Comparing minibinder variants against segregation and condensation protein B

The target is segregation and condensation protein B from Moorella thermoacetica.

Target sequence: MPLFFSDNLRAALECLLFVAGGPVSVDSLAACLGVKPGDVDELAAELQELYAREERGLQIRAVAGGYQMCTRPEFASYCEALLRPELPALSRAALETLAIIAYRQPVTRTEMEYIRGVKVDGVLNTLISRGLVQEVGRKEAPGRPILYGTTPKFLEFFGLKDLKELPPLEDVAASQENSREAGGRGSIPGHPGEE

Starting binder sequence: SREELKAKLRRRRELKLLVEGLQKAYHGRHARRLRVDPGAPPSENAARVAERLGMSEAQEAVLAGFSEEIEEMLDEAMEEFDEEIEELEEELAQ

This is the structural model for those sequences.
């Protein structure tokens, strides 16, 4: 006998995934439902099949360590229209500054300005207000300037588990070699004066 | 001056490399978000369930939420870098 679940356990799982609003571990679900982790997986499979068969707007997705209820991607434009999630494009200046912070953090404003060749106050404030950049400390140097780094929202925006998943710059430089030049090559990141 | 042009060129190349790193990260984000970890869930059945329910189609369906505006912004930045670098290289060649 695979199980003697009450008729309500599948509906209870559905309810838990809806209320959580994000990923929930199998162990947490099993504890809440009073079942074994393998039973959670079977109940989730039943929900997934039900949602797929009935052409629902929702789905149950397996994620690291658990499950998540989410909308189906083909309805994303409808969801965006309702919620009006404005993710306005970043300016060229903001992209450059964000890239410096992503790869060189912890980094000061002066260090960013050295690499960019211009002041970064405005774009830095923009990146902070959008939650992509945060203060992460102070440098032990005269003036104790603020050190900046990326946020968890930056990781979510780029779909990264952690910063180690950023493409290594050596791999990026290698892909540039199929470009059209005979002359210039990518510079060494973070040290423009040594070349 | 020539030394100023060399410094500008090094900065432009460095910035291009860094921004291209972000572009590649952004390009691959949907695949990473859809990543199923068959060995990570506490239950060994989670991976079989995901495969049985067509996780590859779910991965493709999440791709439909991909923002083309940000992709265009990154592509435009790369084109602008290429133009700027070419101009500096031409100036240095004189």

All structures and effects on binding described here are computed predictions, not laboratory measurements.

The first mutant applies L18M/M73Y/A77I to the starting baseline. Binder Leu18 rests against target Ala99, Ile100, Tyr103 and Leu169, binder Met73 meets target Ala89 and Leu90, and binder Ala77 grazes target Arg92 and Leu95. The mutant outperforms the start in silico and becomes the baseline. In a shifted pose, the methionine adds target Arg104 and the isoleucine meets target Arg92. The tyrosine lies among target Leu87, Pro88, Leu90 and Leu95, hydrogen-bonding to the Leu87 and Leu90 backbone. Fuller packing plausibly helps, though no substitution is isolated.

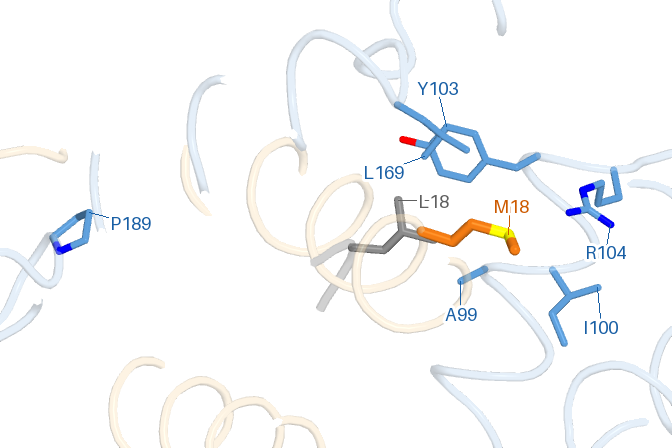
L18M is shown with the old side chain gray, the new one orange, and target residues including Ala99, Ile100, Tyr103 and Arg104 blue. In every panel, a dashed line is a polar contact in that particular model; some don't hold up in repeat predictions, and the text doesn't count them.

Next comes L15Y/P38T/D75T. Binder Leu15 nestles among target Glu96, Ile100 and Ile115, binder Pro38 brushes target Pro189, and binder Asp75 has no consistent partner. This mutant is expected to be a far weaker binder and is dropped. It cannot be placed reliably on the target, so crowding of the isoleucines by tyrosine is only a guess.

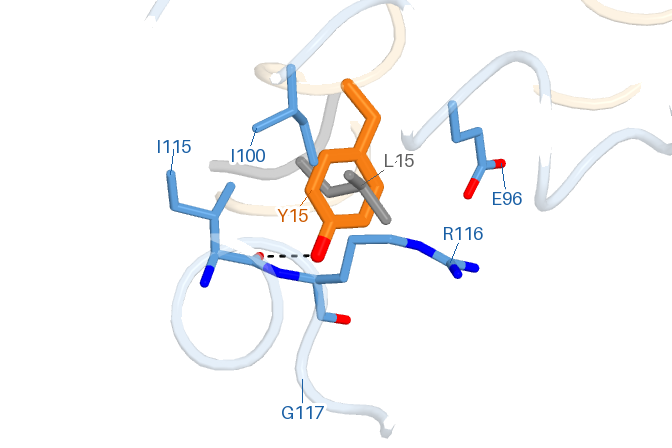
L15Y is shown with target Glu96, Ile100 and Ile115.

In E20M/P42S, the outgoing glutamate touches target Val172, while the proline lacks a steady contact. Predicted binding is essentially unchanged, and the baseline stays. Binder Met20 reaches target Val172 and Gln176, and the serine finds no partner, suggesting that the glutamate's charge is dispensable.

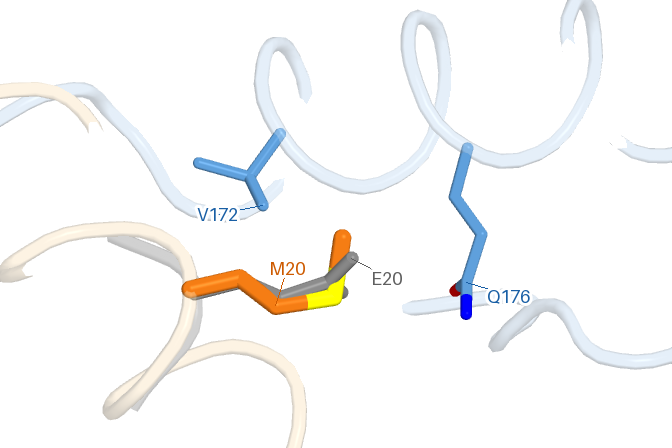
E20M appears beside target Val172 and Gln176.

A25F/V62K/Y73I replaces an alanine against target Phe158, a valine against target Glu80, and the tyrosine bonded to the target's Leu87 and Leu90. It performs about like the baseline in silico and is not kept. The pose shifts: phenylalanine meets target Phe158, Leu160, Leu166 and Pro167, lysine forms a salt bridge with target Glu80, and isoleucine loses the tyrosine's contacts. Gains and losses may cancel.

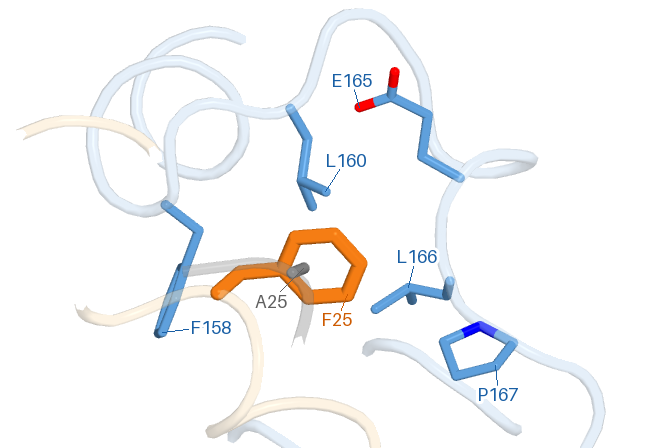
A25F is drawn with target Phe158, Leu160, Leu166 and Pro167.

V19Y/Q59W alters binder Val19, which sits against target Leu95 and Glu96, and binder Gln59, next to target Ala76. The pair is expected to reduce affinity and is set aside. Tyrosine retains only target Leu95, while tryptophan spreads over target Ala76, Cys79 and Glu80. The binder shifts and its Tyr26 loses hydrogen bonds to the target backbone, so the added bulk may disturb its seating.

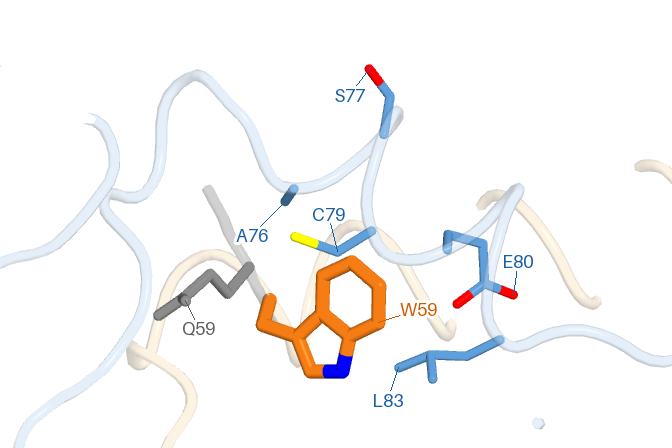
Q59W is shown near target Ala76, Cys79 and Glu80, with the old binder overlaid on the new pose.

R29K/L74F changes an arginine lying against target Phe158 and Gly159 and a leucine that skims target Leu87. This is predicted to boost binding slightly and becomes the baseline. Binder Lys29 keeps the arginine's contacts and hydrogen-bonds to the backbone of target Glu156 and Phe157. Binder Phe74 settles against target Pro88 and Leu95, nonpolar partners suited to its ring. Either change could supply the gain.

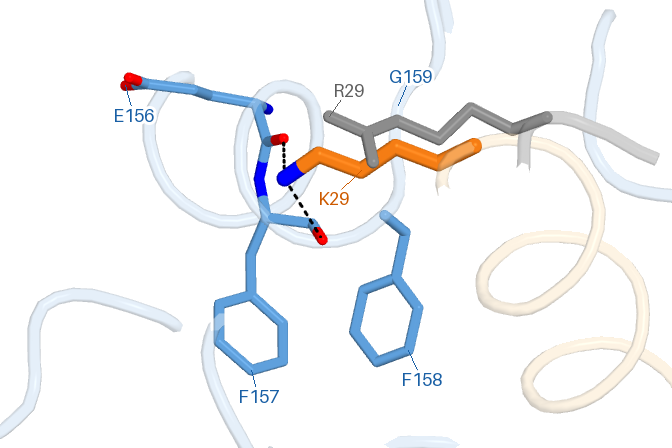
R29K appears with target Glu156, Phe157, Phe158 and Gly159.

V19L/L22E/V62N follows. Binder Leu22 sits among target Leu98, Ala99, Phe154 and Phe158; binder Val19 touches target Leu95 and Glu96, and binder Val62 target Glu80. Expected affinity hardly moves, and the baseline stands. The new leucine keeps the valine's partners, and asparagine hydrogen-bonds to target Glu80. Glutamate retains target Ala99 and Phe158 and bonds to the Ala99 backbone. Charge is usually costly in such an oily site, and the contacts do not fully explain the tolerance.

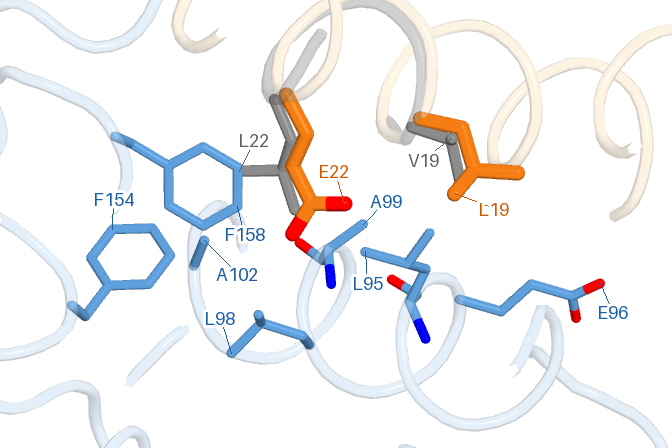
L22E and V19L are drawn with target Leu95, Glu96, Leu98, Ala99, Phe154 and Phe158.

G21F/L22K/E69Y replaces that same leucine, a glycine just reaching target Tyr103, Pro167 and Val172, and a glutamate grazing target Arg84 and Leu87. The mutant underperforms severely in silico and is discarded. No dependable pose emerges. Phenylalanine may lack room where glycine sat, or lysine may suit the hydrophobic site poorly, but the effects cannot be separated.

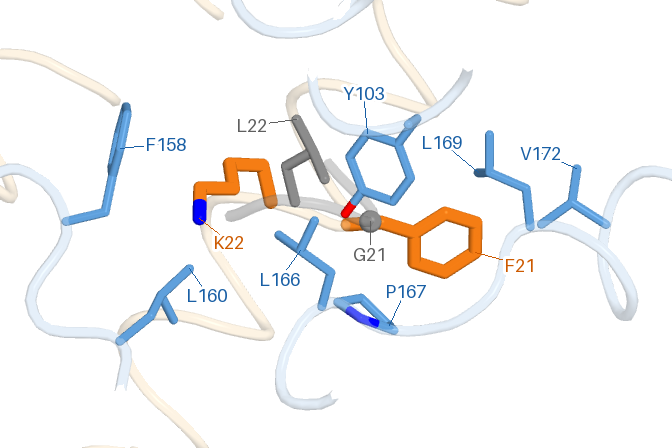
L22K and G21F are shown near target Tyr103, Phe158, Pro167 and Val172, with the old binder overlaid on the new pose.

In F66I/F81M, binder Phe66 starts against target Glu80, Arg84 and Pro85, and binder Phe81 against target Arg92 and Glu96. Predicted binding is about level, so neither substitution is retained. Isoleucine keeps only target Pro85 and methionine only target Glu96, suggesting that the rings' extra reach contributes little.

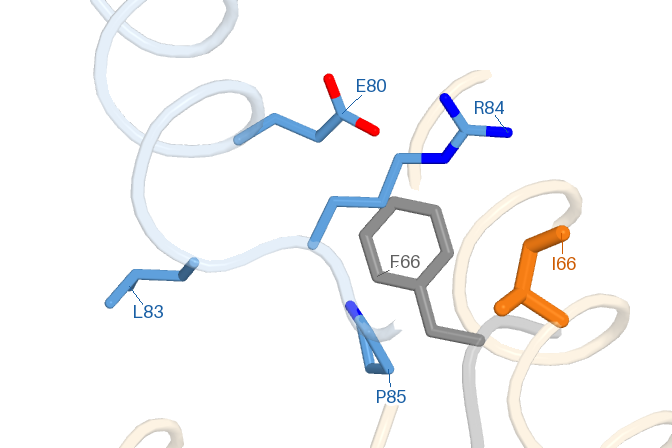
F66I appears beside target Glu80, Arg84 and Pro85.

R11I/L22Y exchanges an arginine that hydrogen-bonds to target Tyr114 and touches target Ile115, along with the leucine among target Leu98, Ala99, Phe154 and Phe158. It is predicted to diminish binding greatly and is rejected. Isoleucine keeps only target Ile115, while tyrosine meets target Phe157 and Phe158 and bonds to the target's Ala89 backbone. The pose moves, and binder Glu14 loses its salt bridge to target Arg104. An oversized ring and lost hydrogen bonds could both contribute.

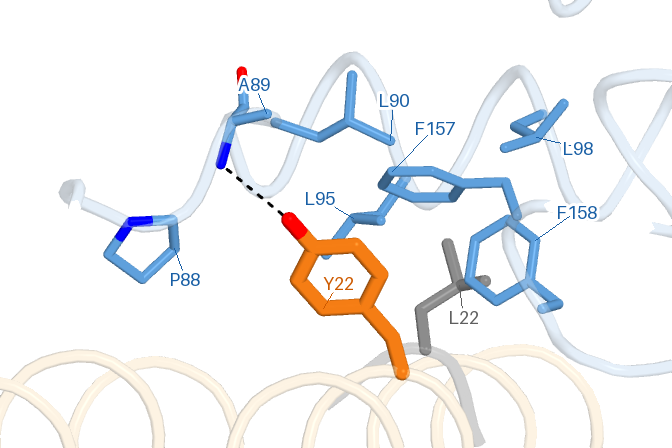
L22Y is drawn with target Ala89, Leu98, Phe157 and Phe158.

L17E/R33K/R52E involves binder Leu17, against target Val172 and Ala173; binder Arg33, bonded to the target's Leu82 backbone; and binder Arg52, touching target Gly21. A weaker binder is expected, so the baseline holds. Binder Glu17 keeps the same nonpolar neighbours, probably poor company for a charge. Binder Lys33 loses the backbone bond, which may also matter, and binder Glu52 only brushes target Leu83.

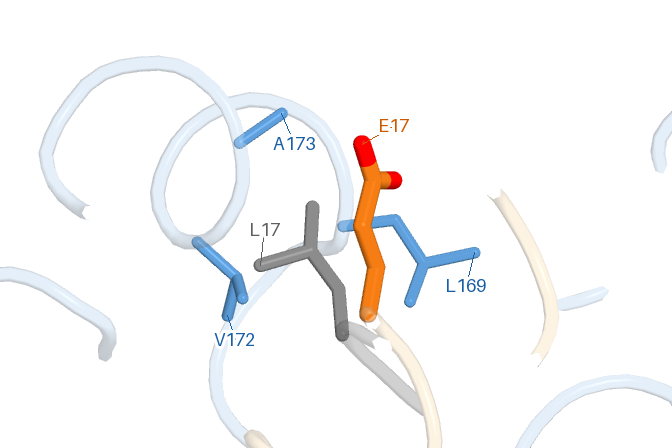
L17E is shown with target Leu169, Val172 and Ala173.

K24R/V62D changes a lysine that touches target Val172 and hydrogen-bonds to target Ser175, plus the valine beside target Glu80. The pair is expected to enhance affinity slightly and becomes the baseline. Arginine preserves the lysine's contacts and adds target Pro167. Aspartate puts like charge near target Glu80, normally a penalty, so arginine is the likelier contributor, though it is not tested alone.

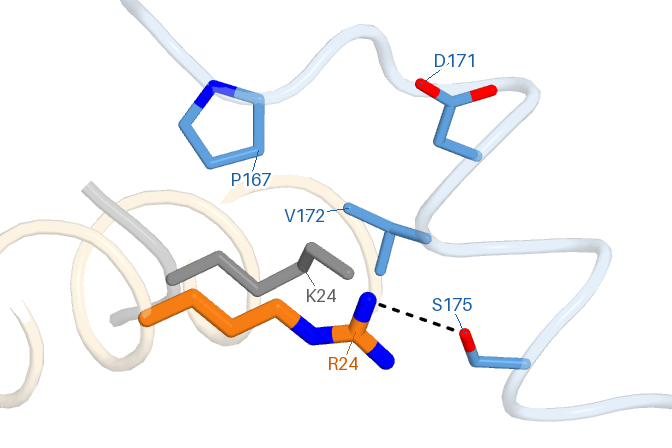
K24R appears with target Pro167, Val172 and Ser175.

In Y26R/L34Y/F66I, the original tyrosine lies against target Pro88, Phe157 and Phe158 and bonds to the target's Glu86 backbone. The leucine touches target Leu83, and the phenylalanine target Arg84 and Pro85. This mutant underperforms in silico and is dropped. Binder Arg26 contacts target Pro85, Leu87 and Phe158 and bonds to the target's Phe157 backbone. The other replacements keep their partners, so lost aromatic packing at binder position 26 is a plausible cause.

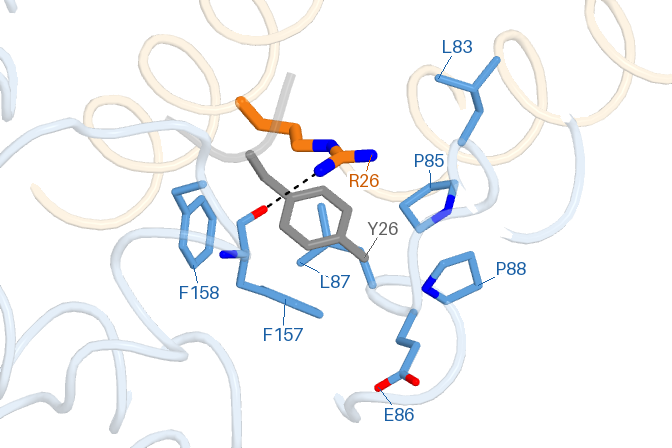
Y26R is drawn with target Pro85, Glu86, Leu87, Pro88, Phe157 and Phe158.

F66I/F81M returns on the current baseline, where binder Phe66 touches target Arg84 and Pro85, and binder Phe81 target Arg92 and Glu96. No appreciable change in affinity is predicted, and the baseline remains. Isoleucine keeps both partners, while methionine loses target Arg92. This tolerance suggests that F66I is not behind the preceding loss.

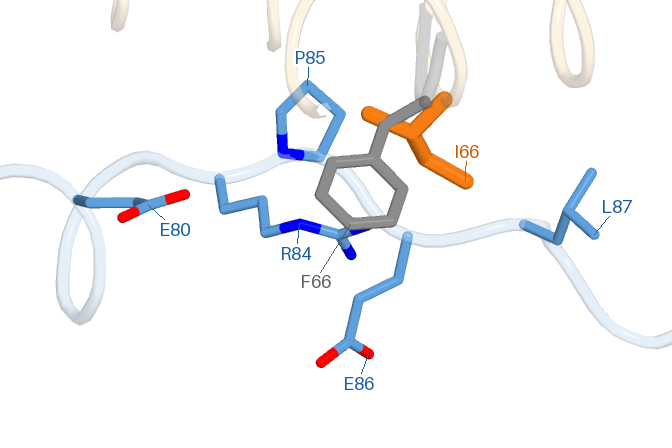
F66I is shown near target Arg84 and Pro85.

R11Y/R52M/I70F alters binder Arg11, lying against target Tyr114 and Ile115 and bonded to the former's backbone; binder Arg52, paired backbone to backbone with target Thr71; and binder Ile70, along target Pro85, Glu86 and Leu87. It is predicted to diminish binding and is not adopted. Both rings preserve the earlier packing, but methionine merely skims target Gly21 and Gln68. Hydrogen bonds to target Tyr114 and Thr71 disappear, which may explain the decline.

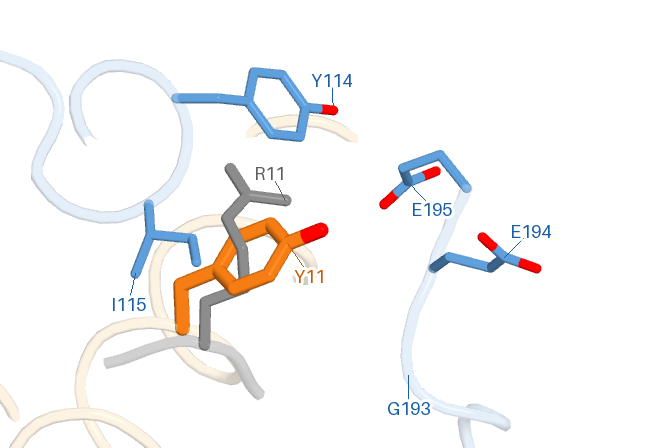
R11Y appears beside target Tyr114 and Ile115.

E20W/D62F replaces a glutamate that now touches target Val172 and hydrogen-bonds to target Gln176, and the aspartate near target Glu80. The result is expected to be a weaker binder, leaving the baseline in place. Tryptophan meets target Val172 and Ser175 without the hydrogen bond, and phenylalanine meets target Glu80 and Arg84. Since methionine is tolerated at binder position 20, bulky rings at these partly polar sites seem a likelier problem than lost charge.

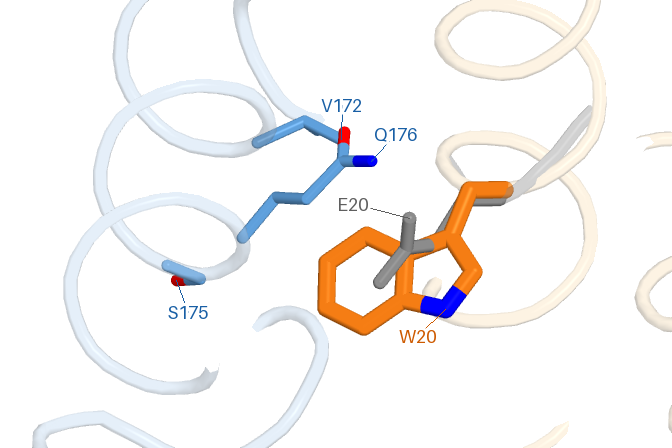
E20W is drawn with target Val172, Ser175 and Gln176.

The best design overall carries L18M/K24R/R29K/V62D/M73Y/L74F/A77I. It far outperforms the start in silico, with a confidently predicted interface.

Final binder sequence: SREELKAKLRRRRELKLMVEGLQRAYHGKHARRLRVDPGAPPSENAARVAERLGMSEAQEADLAGFSEEIEEYFDEIMEEFDEEIEELEEELAQ

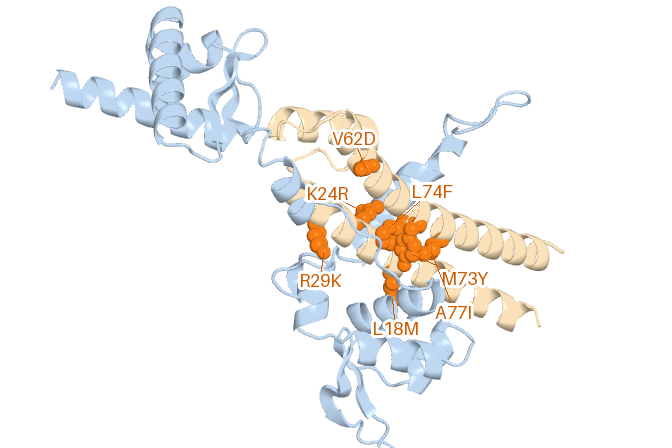
The final complex shows the target in pale blue and the binder in pale orange, with side chains that differ from the start as orange spheres.

The predictions favor a first binder helix with moderately sized nonpolar side chains at Leu15, Leu17, Met18, Val19 and Leu22, facing target residues such as Leu95, Ala99, Ile100, Phe158 and Val172. Around them, they favor long hydrogen-bond donors at binder Arg11, Arg24, Lys29 and Arg33. Aromatic rings appear most useful at binder Tyr26, Tyr73 and Phe74, gathered around target Pro88, where the tyrosines also bond to the target backbone. Binder Ile77 rests against target Arg92, which forms salt bridges with binder Glu80 and Glu84.

Binder positions 66 and 81 accept smaller nonpolar residues, and position 62 accepts either charge. The predictions disfavor mutants that put large rings at binder positions 15 or 19 through 22, place charge at 17, or replace binder Arg11 or Tyr26. Because substitutions always come in groups, each single-position preference remains an inference.